A protein surface that mixes charged side chains with nonpolar ones poses a double problem: a binder must shield the greasy parts from water without stranding a charge or meeting one of the same sign. The surface here belongs to an archaeal plasmid stabilization system protein, possibly a single domain of it, and the binder is a nanobody.

Target sequence: MFSVLIHPDVAKFLDKLSEEDRRRCVEALRRLKEDPFTPHPGADIKKLKGRDKTMYRLRVGDFRFEYFVEGNTVYVVEAFRRGRGYR

Starting nanobody: QVQLQESGGGLVQAGGSLRLSCAASEHLDSFYAIGWFRQAPGKEREFVAAISLIFDKTYYADSVKGRFTISRDNAKRTQYLQMSSLKPEDTAVYYCAATRRVTGLRKVEAYRYWGQGTQVTVSS

Predicted structure:
Amino acid sequence: MFSVLIHPDVAKFLDKLSEEDRRRCVEALRRLKEDPFTPHPGADIKKLKGRDKTMYRLRVGDFRFEYFVEGNTVYVVEAFRRGRGYR
Amino acid sequence: QVQLQESGGGLVQAGGSLRLSCAASEHLDSFYAIGWFRQAPGKEREFVAAISLIFDKTYYADSVKGRFTISRDNAKRTQYLQMSSLKPEDTAVYYCAATRRVTGLRKVEAYRYWGQGTQVTVSS
């Protein structure tokens, strides 16, 4: 099982969401403790290319969380919202 | 609605130990954090300890580090505060708390659900 650590800015981002959106994002982030590499229903994971460090993006509806894994720890370092219509 | 009930307070001599319990009316995983605060007469309620249930990380006030341990038992819907090496300065009403906030877990303002409090008195 992995530990999940989030940057303070990501924690603040989560607290600004509606209660329903926060719940969905928190549930998806909790699942990274079990497997940070494999997508699951309601939360897609994509490995990001062109980075000095291997990075991943968790997608939860309109929300994105970028993280990396070192040892047994997942470091969630950025969070942002995409618009309703993204390409 | 969410209810929290503390138990286990009482009178203890300095150097002694107590375990406080806090029973919740619903499963602990419905919260994002649980914690303990305390209030001595004439002082503001202060942070003691917390667990982030999202990230399984514990937090302690500097004044209790190494002496107090926060823990939980999900099957019993109960959190615990194991207090050891108690000092007269630990005398206070102890409150358990829970929240669906992610940040500010050391701050009273982050917690929405509170117990009634249990008195802990440490005699010299």
């Amino acid at each position: 099982m992995f530990s999940v650590l989030i940057h303070p800015d990501v924690a603040k981002f989560l607290d600004k969401l509606s209660e329903e959106d926060r719940r969905r994002c928190v549930e998806a982030l909790r699942r990274l403790k079990e497997d940070p590499f494999t997508p699951h229903p309601g939360a897609d994971i994509k490995k990001l290319k062109g980075r000095d460090k291997t990075m991943y993006r968790l997608r939860v509806g309109d929300f994105r969380f970028e993280y990396f894994v070192e040892g047994n720890t997942v470091y969630v370092v950025e969070a942002f919202r995409r618009g309703r219509g993204y390409r | 609605q969410v209810q929290l009930q503390e138990s286990g307070g009482g009178l203890v001599q300095a150097g002694g130990s107590l375990r406080l319990s806090c029973a919740a009316s619903e499963h602990l995983d419905s919260f994002y954090a649980i914690g303990w605060f305390r209030q001595a007469p004439g002082k503001e309620r202060e942070f003691v300890a917390a667990i982030s249930l999202i990230f399984d990380k514990t937090y302690y006030a500097d004044s209790v580090k190494g002496r107090f341990t926060i823990s939980r038992d999900n099957a019993k819907r109960t959190q615990y505060l194991q207090m050891s090496s108690l000092k007269p300065e630990d005398t206070a009403v102890y409150y358990c708390a829970a929240t669906r906030r992610v940040t500010g877990l050391r701050k009273v303002e982050a917690y929405r659900y509170w117990g009634q409090g249990t008195q802990v008195t440490v005699s010299s």

Every structure and every effect on binding below is a computer prediction, not a measurement. Residues are numbered sequentially along each chain, not by an antibody scheme. Mutations are always in the nanobody, whose binding loops are CDR1, CDR2 and CDR3. Each variant is built from the working design, the best so far, and compared with it.

## L53T and T103S

Problem: The starting nanobody has no reliable placement on the target, so L53 in CDR2 and T103 in CDR3 have no assignable contacts. Would the L53T, T103S variant be preferred?

Solution: Yes, it is predicted to bind far better and becomes the working design. T53 hydrogen-bonds to target R30, while S103 rests against target A11 and makes both backbone and side-chain hydrogen bonds with target D15. These small hydroxyl residues may anchor both loops, though their separate contributions are unknown.

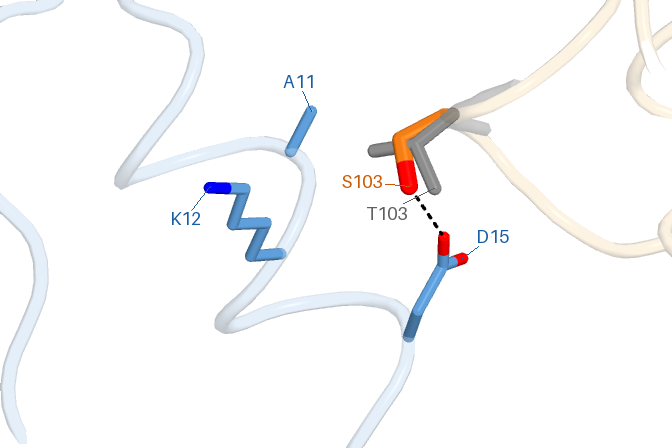
T103S beside target A11, K12 and D15, with the old side chain gray, the new one orange and target residues blue. Throughout, dashed lines are the polar contacts of just the one model drawn; the description keeps to bonds found in a majority of the models.

## F55D and S103P

Problem: F55 in CDR2 lies against target V4 and I6, and S103 holds target D15. Would switching to F55D with S103P improve the design?

Solution: No, it is a large predicted setback, with no dependable pose. Aspartate probably suits the nonpolar strand poorly, and proline has neither a hydroxyl nor a backbone NH to offer.

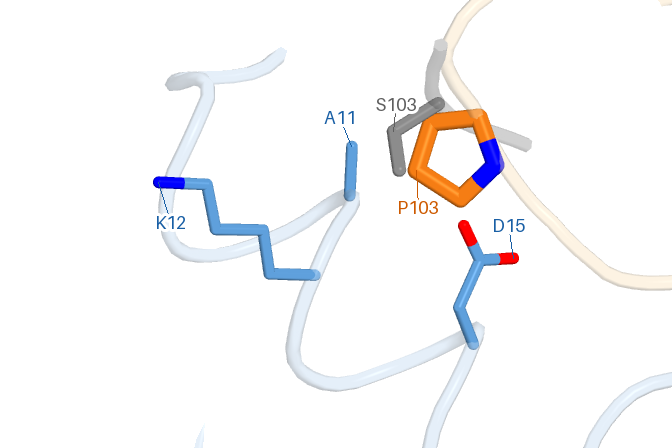
S103P laid onto the earlier design's pose, near target A11, K12 and D15.

## R101Y and S103L

Problem: R101 in CDR3 forms a salt bridge with target D15, which S103 also binds. Does R101Y with S103L damage the interface?

Solution: Yes, predicted binding suffers badly and the placement becomes uncertain. Removing both a positive charge and a hydroxyl plausibly leaves that carboxylate short of partners.

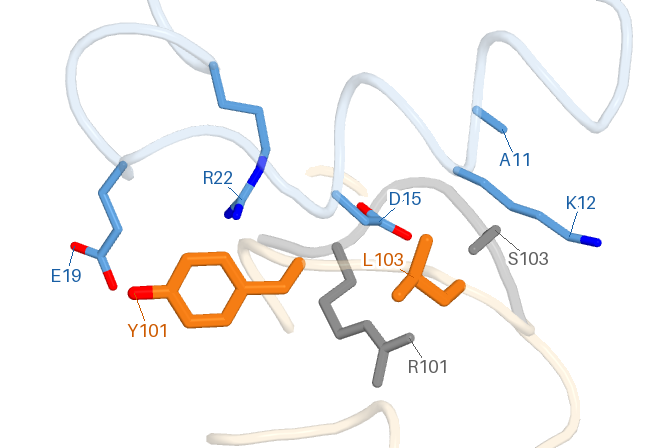
R101Y and S103L laid onto the earlier design's pose, near target A11, D15 and E19.

## F55L

Problem: F55L puts leucine where an aromatic ring covers target V4 and I6. Would dropping this variant mean missing a better binder?

Solution: No, computed binding declines sharply, and no convincing pose remains. Being nonpolar is apparently not enough here: leucine may have the wrong reach or shape.

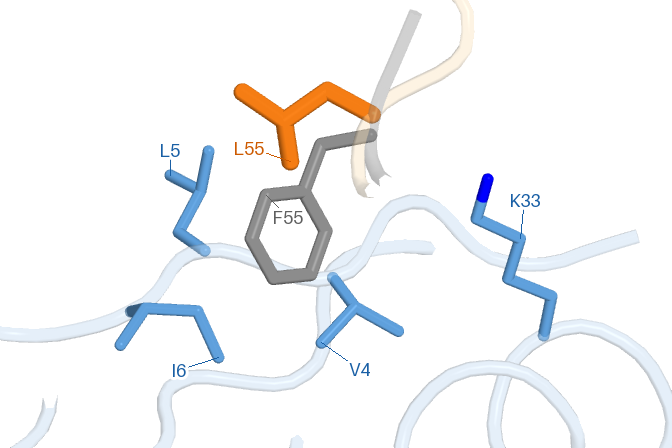
F55L with target V4, L5, I6 and K33.

## R100E

Problem: R100 in CDR3 has a backbone hydrogen bond with target R22. Which way does predicted affinity move with R100E?

Solution: Downward. The backbone bond survives and nanobody D29 gains contact with target R30, but E100 sits close to target E19. Repulsion between the two acids is the likely cost.

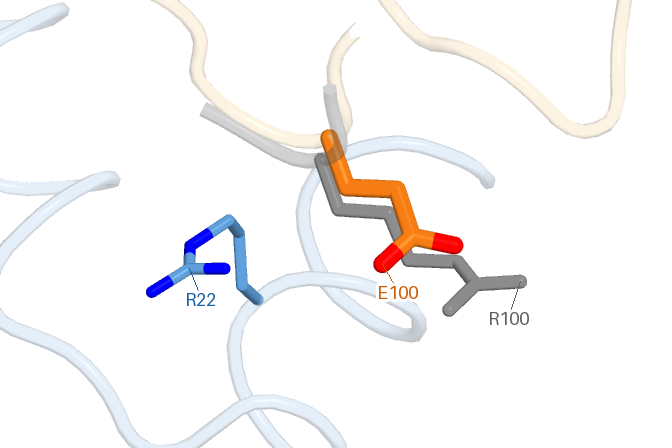
R100E beside target R22.

## I54L and S103A

Problem: I54 in CDR2 touches target V26 and R30 and has a backbone hydrogen bond with K33, while S103 engages target A11 and D15. In which direction do I54L and S103A push binding?

Solution: Far downward, by prediction. L54 keeps the same partners, but A103 retains only the backbone bond to D15. The missing hydroxyl is the more visible suspect, although leucine's shape may also matter.

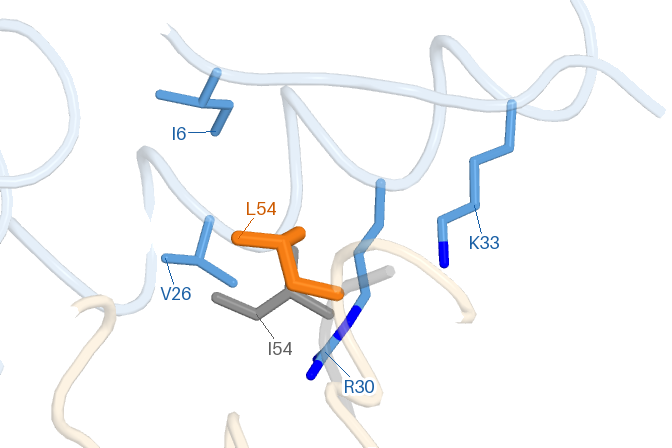
I54L with target I6, V26, R30 and K33.

## I54D and D56N

Problem: I54 covers target V26, and its CDR2 neighbor D56 forms a salt bridge with target K33. Would the I54D, D56N variant be preferred?

Solution: No, the working design is expected to bind far better, and the variant finds no settled position. Putting a charge on a nonpolar patch and neutralizing a salt bridge could each be responsible.

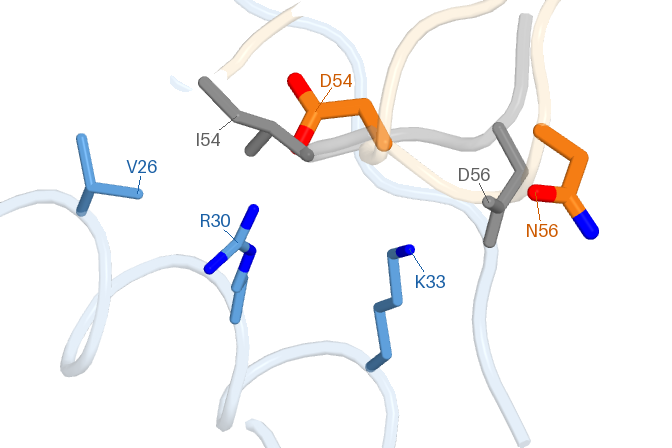
I54D and D56N laid onto the earlier design's pose, near target V26, R30 and K33.

## Y32F and R100D

Problem: Y32 in CDR1 leans on target R22 and V26, and R100 has its backbone bond with R22. Would adopting Y32F with R100D be an improvement?

Solution: No, it is a modelled setback. F32 adds contact with target R23, as does nanobody S30, but D100 lies near target E19. R101 also loses its salt bridge, and S103 its contact with target A11. As with R100E, neighboring acids probably contribute.

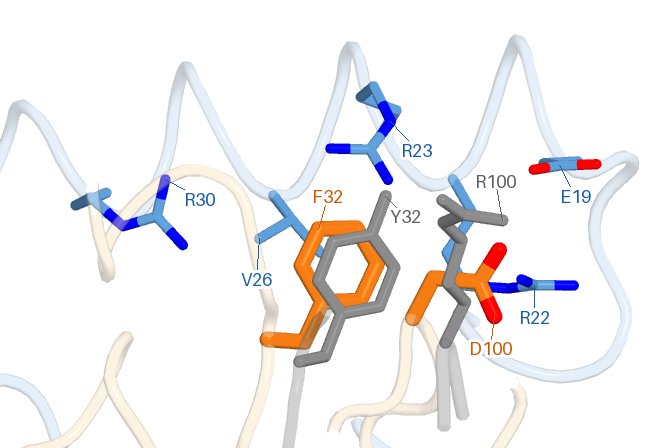
Y32F and R100D with target E19, R22, R23 and V26.

## T53S and I54E

Problem: T53 hydrogen-bonds to target R30, and I54 sits against target V26 and R30. Does T53S with I54E harm the interface?

Solution: Yes, binding is predicted to suffer greatly, and the pose becomes unreliable. Serine keeps a hydroxyl, so suspicion falls on another acid at position 54, though neither mutation is tested alone.

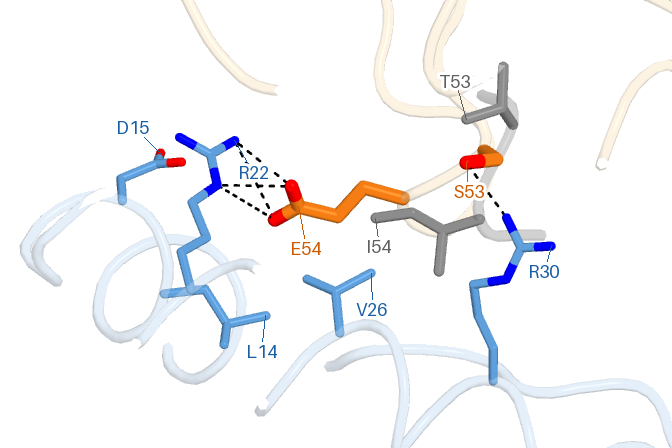
T53S and I54E with target R22, V26 and R30.

## S52D and R112K

Problem: Neither S52 in CDR2 nor R112 in CDR3 touches the target consistently. Would discarding S52D with R112K mean missing a better binder?

Solution: Yes, it is predicted to bind better and becomes the working design. Neither new residue makes a lasting contact, so the effect appears indirect. Nanobody D29 gains packing and a salt bridge with target R30, and T53 gains a backbone bond to it, while I54 loses its bond to target K33. The loops may settle differently.

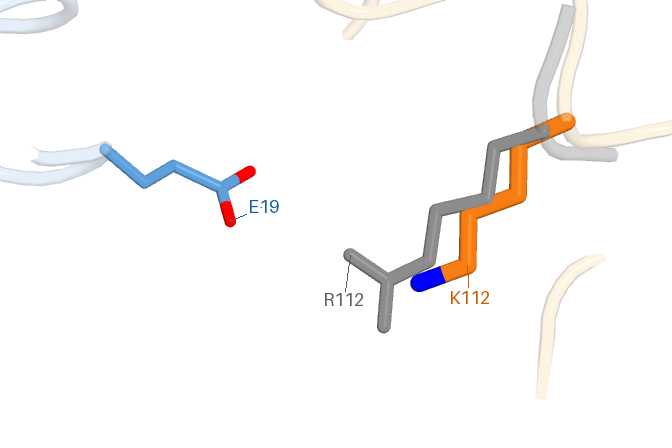
R112K with target E19.

## F55M

Problem: F55 now contacts target V4, I6, L29 and K33. Which way does computed affinity move with F55M?

Solution: Upward, and this variant becomes the working design. M55 lies on target L5 and I6. I54 also reaches I6 and recovers its bond to K33, although it leaves target R30 and T53 loses its backbone bond there. Long, flexible methionine may fit the strand in a way that a rigid ring or shorter, branched leucine cannot.

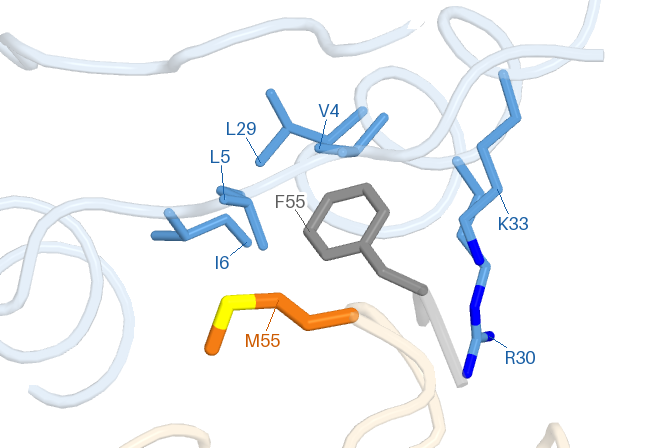
F55M with target V4, L5, I6, L29 and K33.

## F31W and Y32L

Problem: In CDR1, F31 only grazes target R30, while Y32 rests on target R22 and V26. In which direction do F31W and Y32L push binding?

Solution: Steeply downward in the prediction. W31 reaches target R23 and V26, and K112 pairs with target E19, but L32 has no stable contact and S103 leaves target A11. The gains seem unable to make up for the tyrosine.

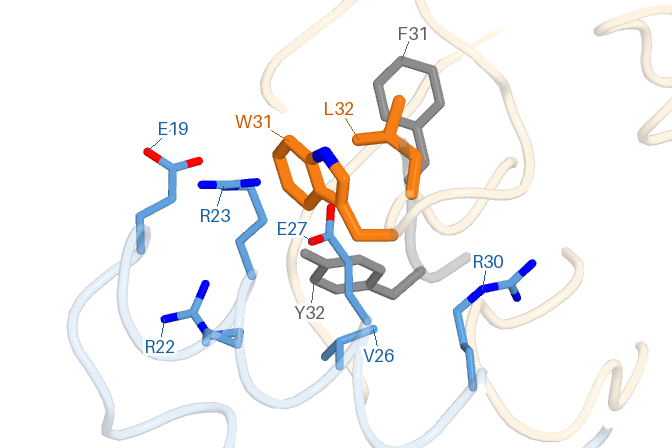
F31W and Y32L with target R22, R23, V26 and R30.

## D29S and S103R

Problem: D29 in CDR1 has a backbone hydrogen bond with target R30, and S103 engages target A11 and D15. Would the D29S, S103R variant be preferred?

Solution: No, the working design is computed to bind far better. S29 keeps the backbone bond. R103 spreads over target A11, K12 and D15 but loses the side-chain hydrogen bond, and R101 loses its salt bridge. Crowding and repulsion from K12 are plausible causes.

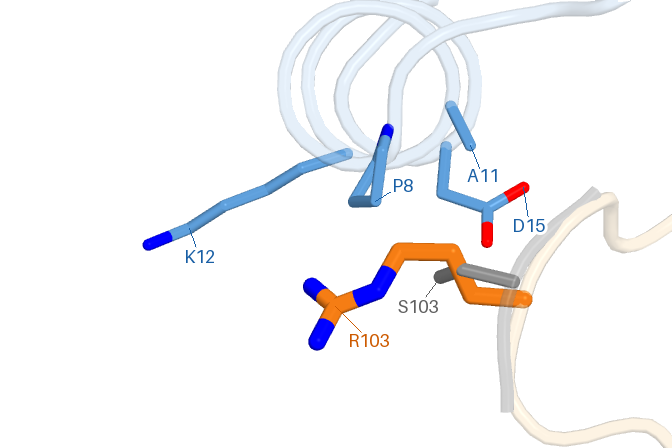
S103R with target P8, A11, K12 and D15.

## Y32F and V102W

Problem: Y32 touches target R22 and V26. V102 in CDR3 nestles against target A11 and L14, with a backbone bond to D15. Would changing to Y32F with V102W improve matters?

Solution: No, the predicted setback is large, with no trustworthy pose. An earlier variant keeps a pose with F32, which points toward tryptophan being too bulky for valine's place.

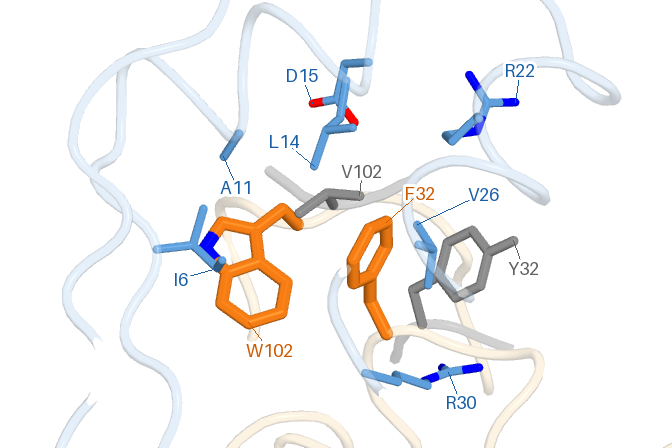
Y32F and V102W with target A11, L14, D15, R22 and V26.

## F31A and Y32W

Problem: F31 just brushes target R30, and Y32 covers target R22 and V26. Does F31A with Y32W damage the interface?

Solution: Yes, modelled binding suffers severely. A31 touches V26, but W32 finds no steady partner. Nanobody S30 engages target R30 as D29 and T53 lose their bonds to it, D29 nears target E27, and R100 releases R22. Reshaping CDR1 seems to disturb all three loops.

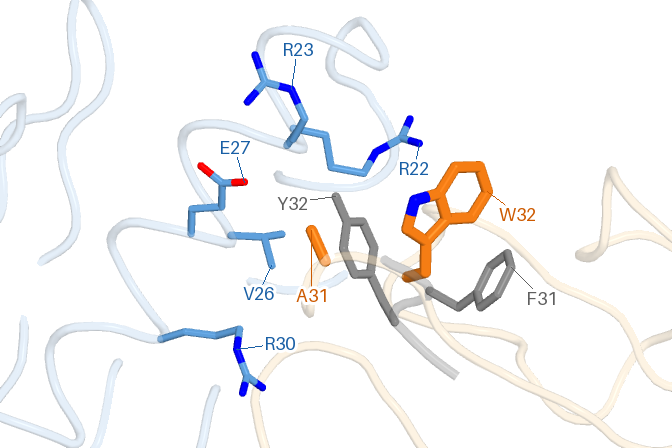
F31A and Y32W with target R22, V26, E27 and R30.

## D29K and S103H

Problem: D29 has its backbone bond with target R30, and S103 bonds to target D15. Would leaving out D29K with S103H mean missing a better binder?

Solution: No, expected binding falls heavily and the placement is unresolved. Lysine may be repelled by R30, and histidine may be too large for serine's position.

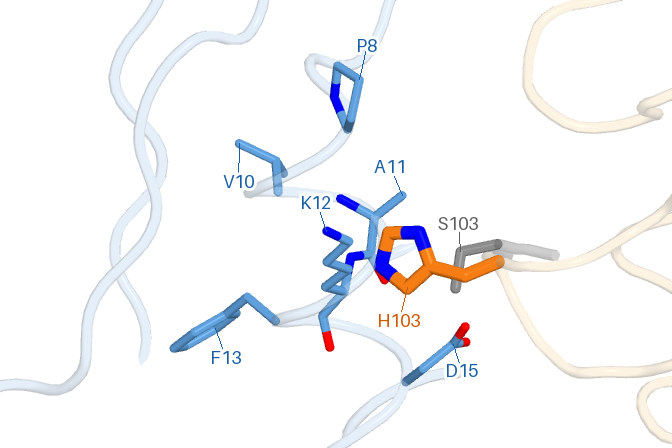
S103H laid onto the earlier design's pose, near target A11, K12 and D15.

## Y32F and S103T

Problem: Y32 contacts target R22 and V26, and S103 contacts target A11 and D15. Which way does predicted affinity move with Y32F and S103T?

Solution: Far downward. F32 adds target R23, and T103 keeps both bonds to D15 while also touching target K12. T53 gains backbone bonds, and nanobody R72 approaches the like charge of target K33. The contacts do not readily explain so large a drop.

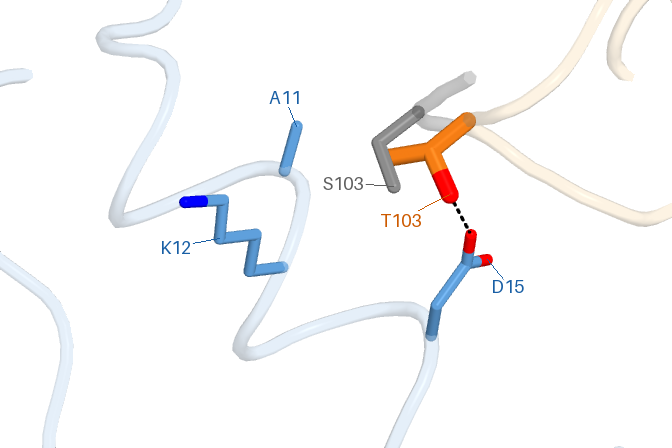
S103T with target A11, K12 and D15.

## What this target wants

The best design carries S52D, L53T, F55M, T103S and R112K. It has a confident modelled interface and is predicted to bind far better than the start.

Final nanobody: QVQLQESGGGLVQAGGSLRLSCAASEHLDSFYAIGWFRQAPGKEREFVAAIDTIMDKTYYADSVKGRFTISRDNAKRTQYLQMSSLKPEDTAVYYCAATRRVSGLRKVEAYKYWGQGTQVTVSS

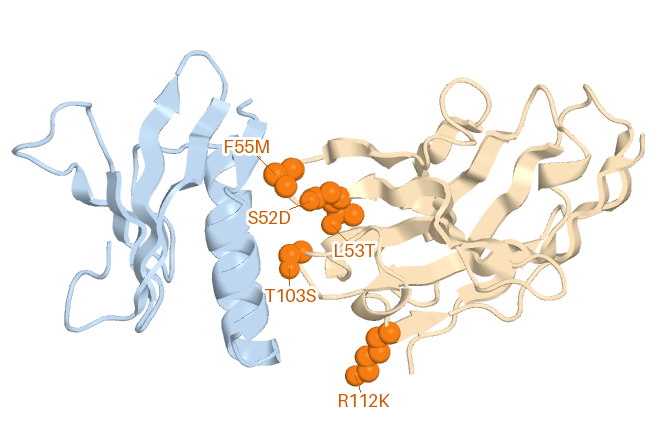
The whole final complex, with the target pale blue, the nanobody pale orange and side chains that differ from the start as orange spheres.

The predictions favor a CDR3 organized around target D15: a positive R101, a compact nonpolar V102 against target A11 and L14, and a small hydroxyl at S103. In CDR2, they favor nonpolar I54 and flexible M55 over target L5, I6 and V26, flanked by T53 bonding to target R30 and acidic D56 pairing with target K33. In CDR1, they favor tyrosine at 32 against target R22 and V26, with D29 bonding to R30. D52 and K112 appear to help indirectly, as a pair.

They disfavor leucine at 55 and acid at 100, near target E19. Acids at 54 or 55, bulk at 102 and replacements for Y32 or S103 also fare poorly, though each comes with a second mutation, so those cautions are less certain.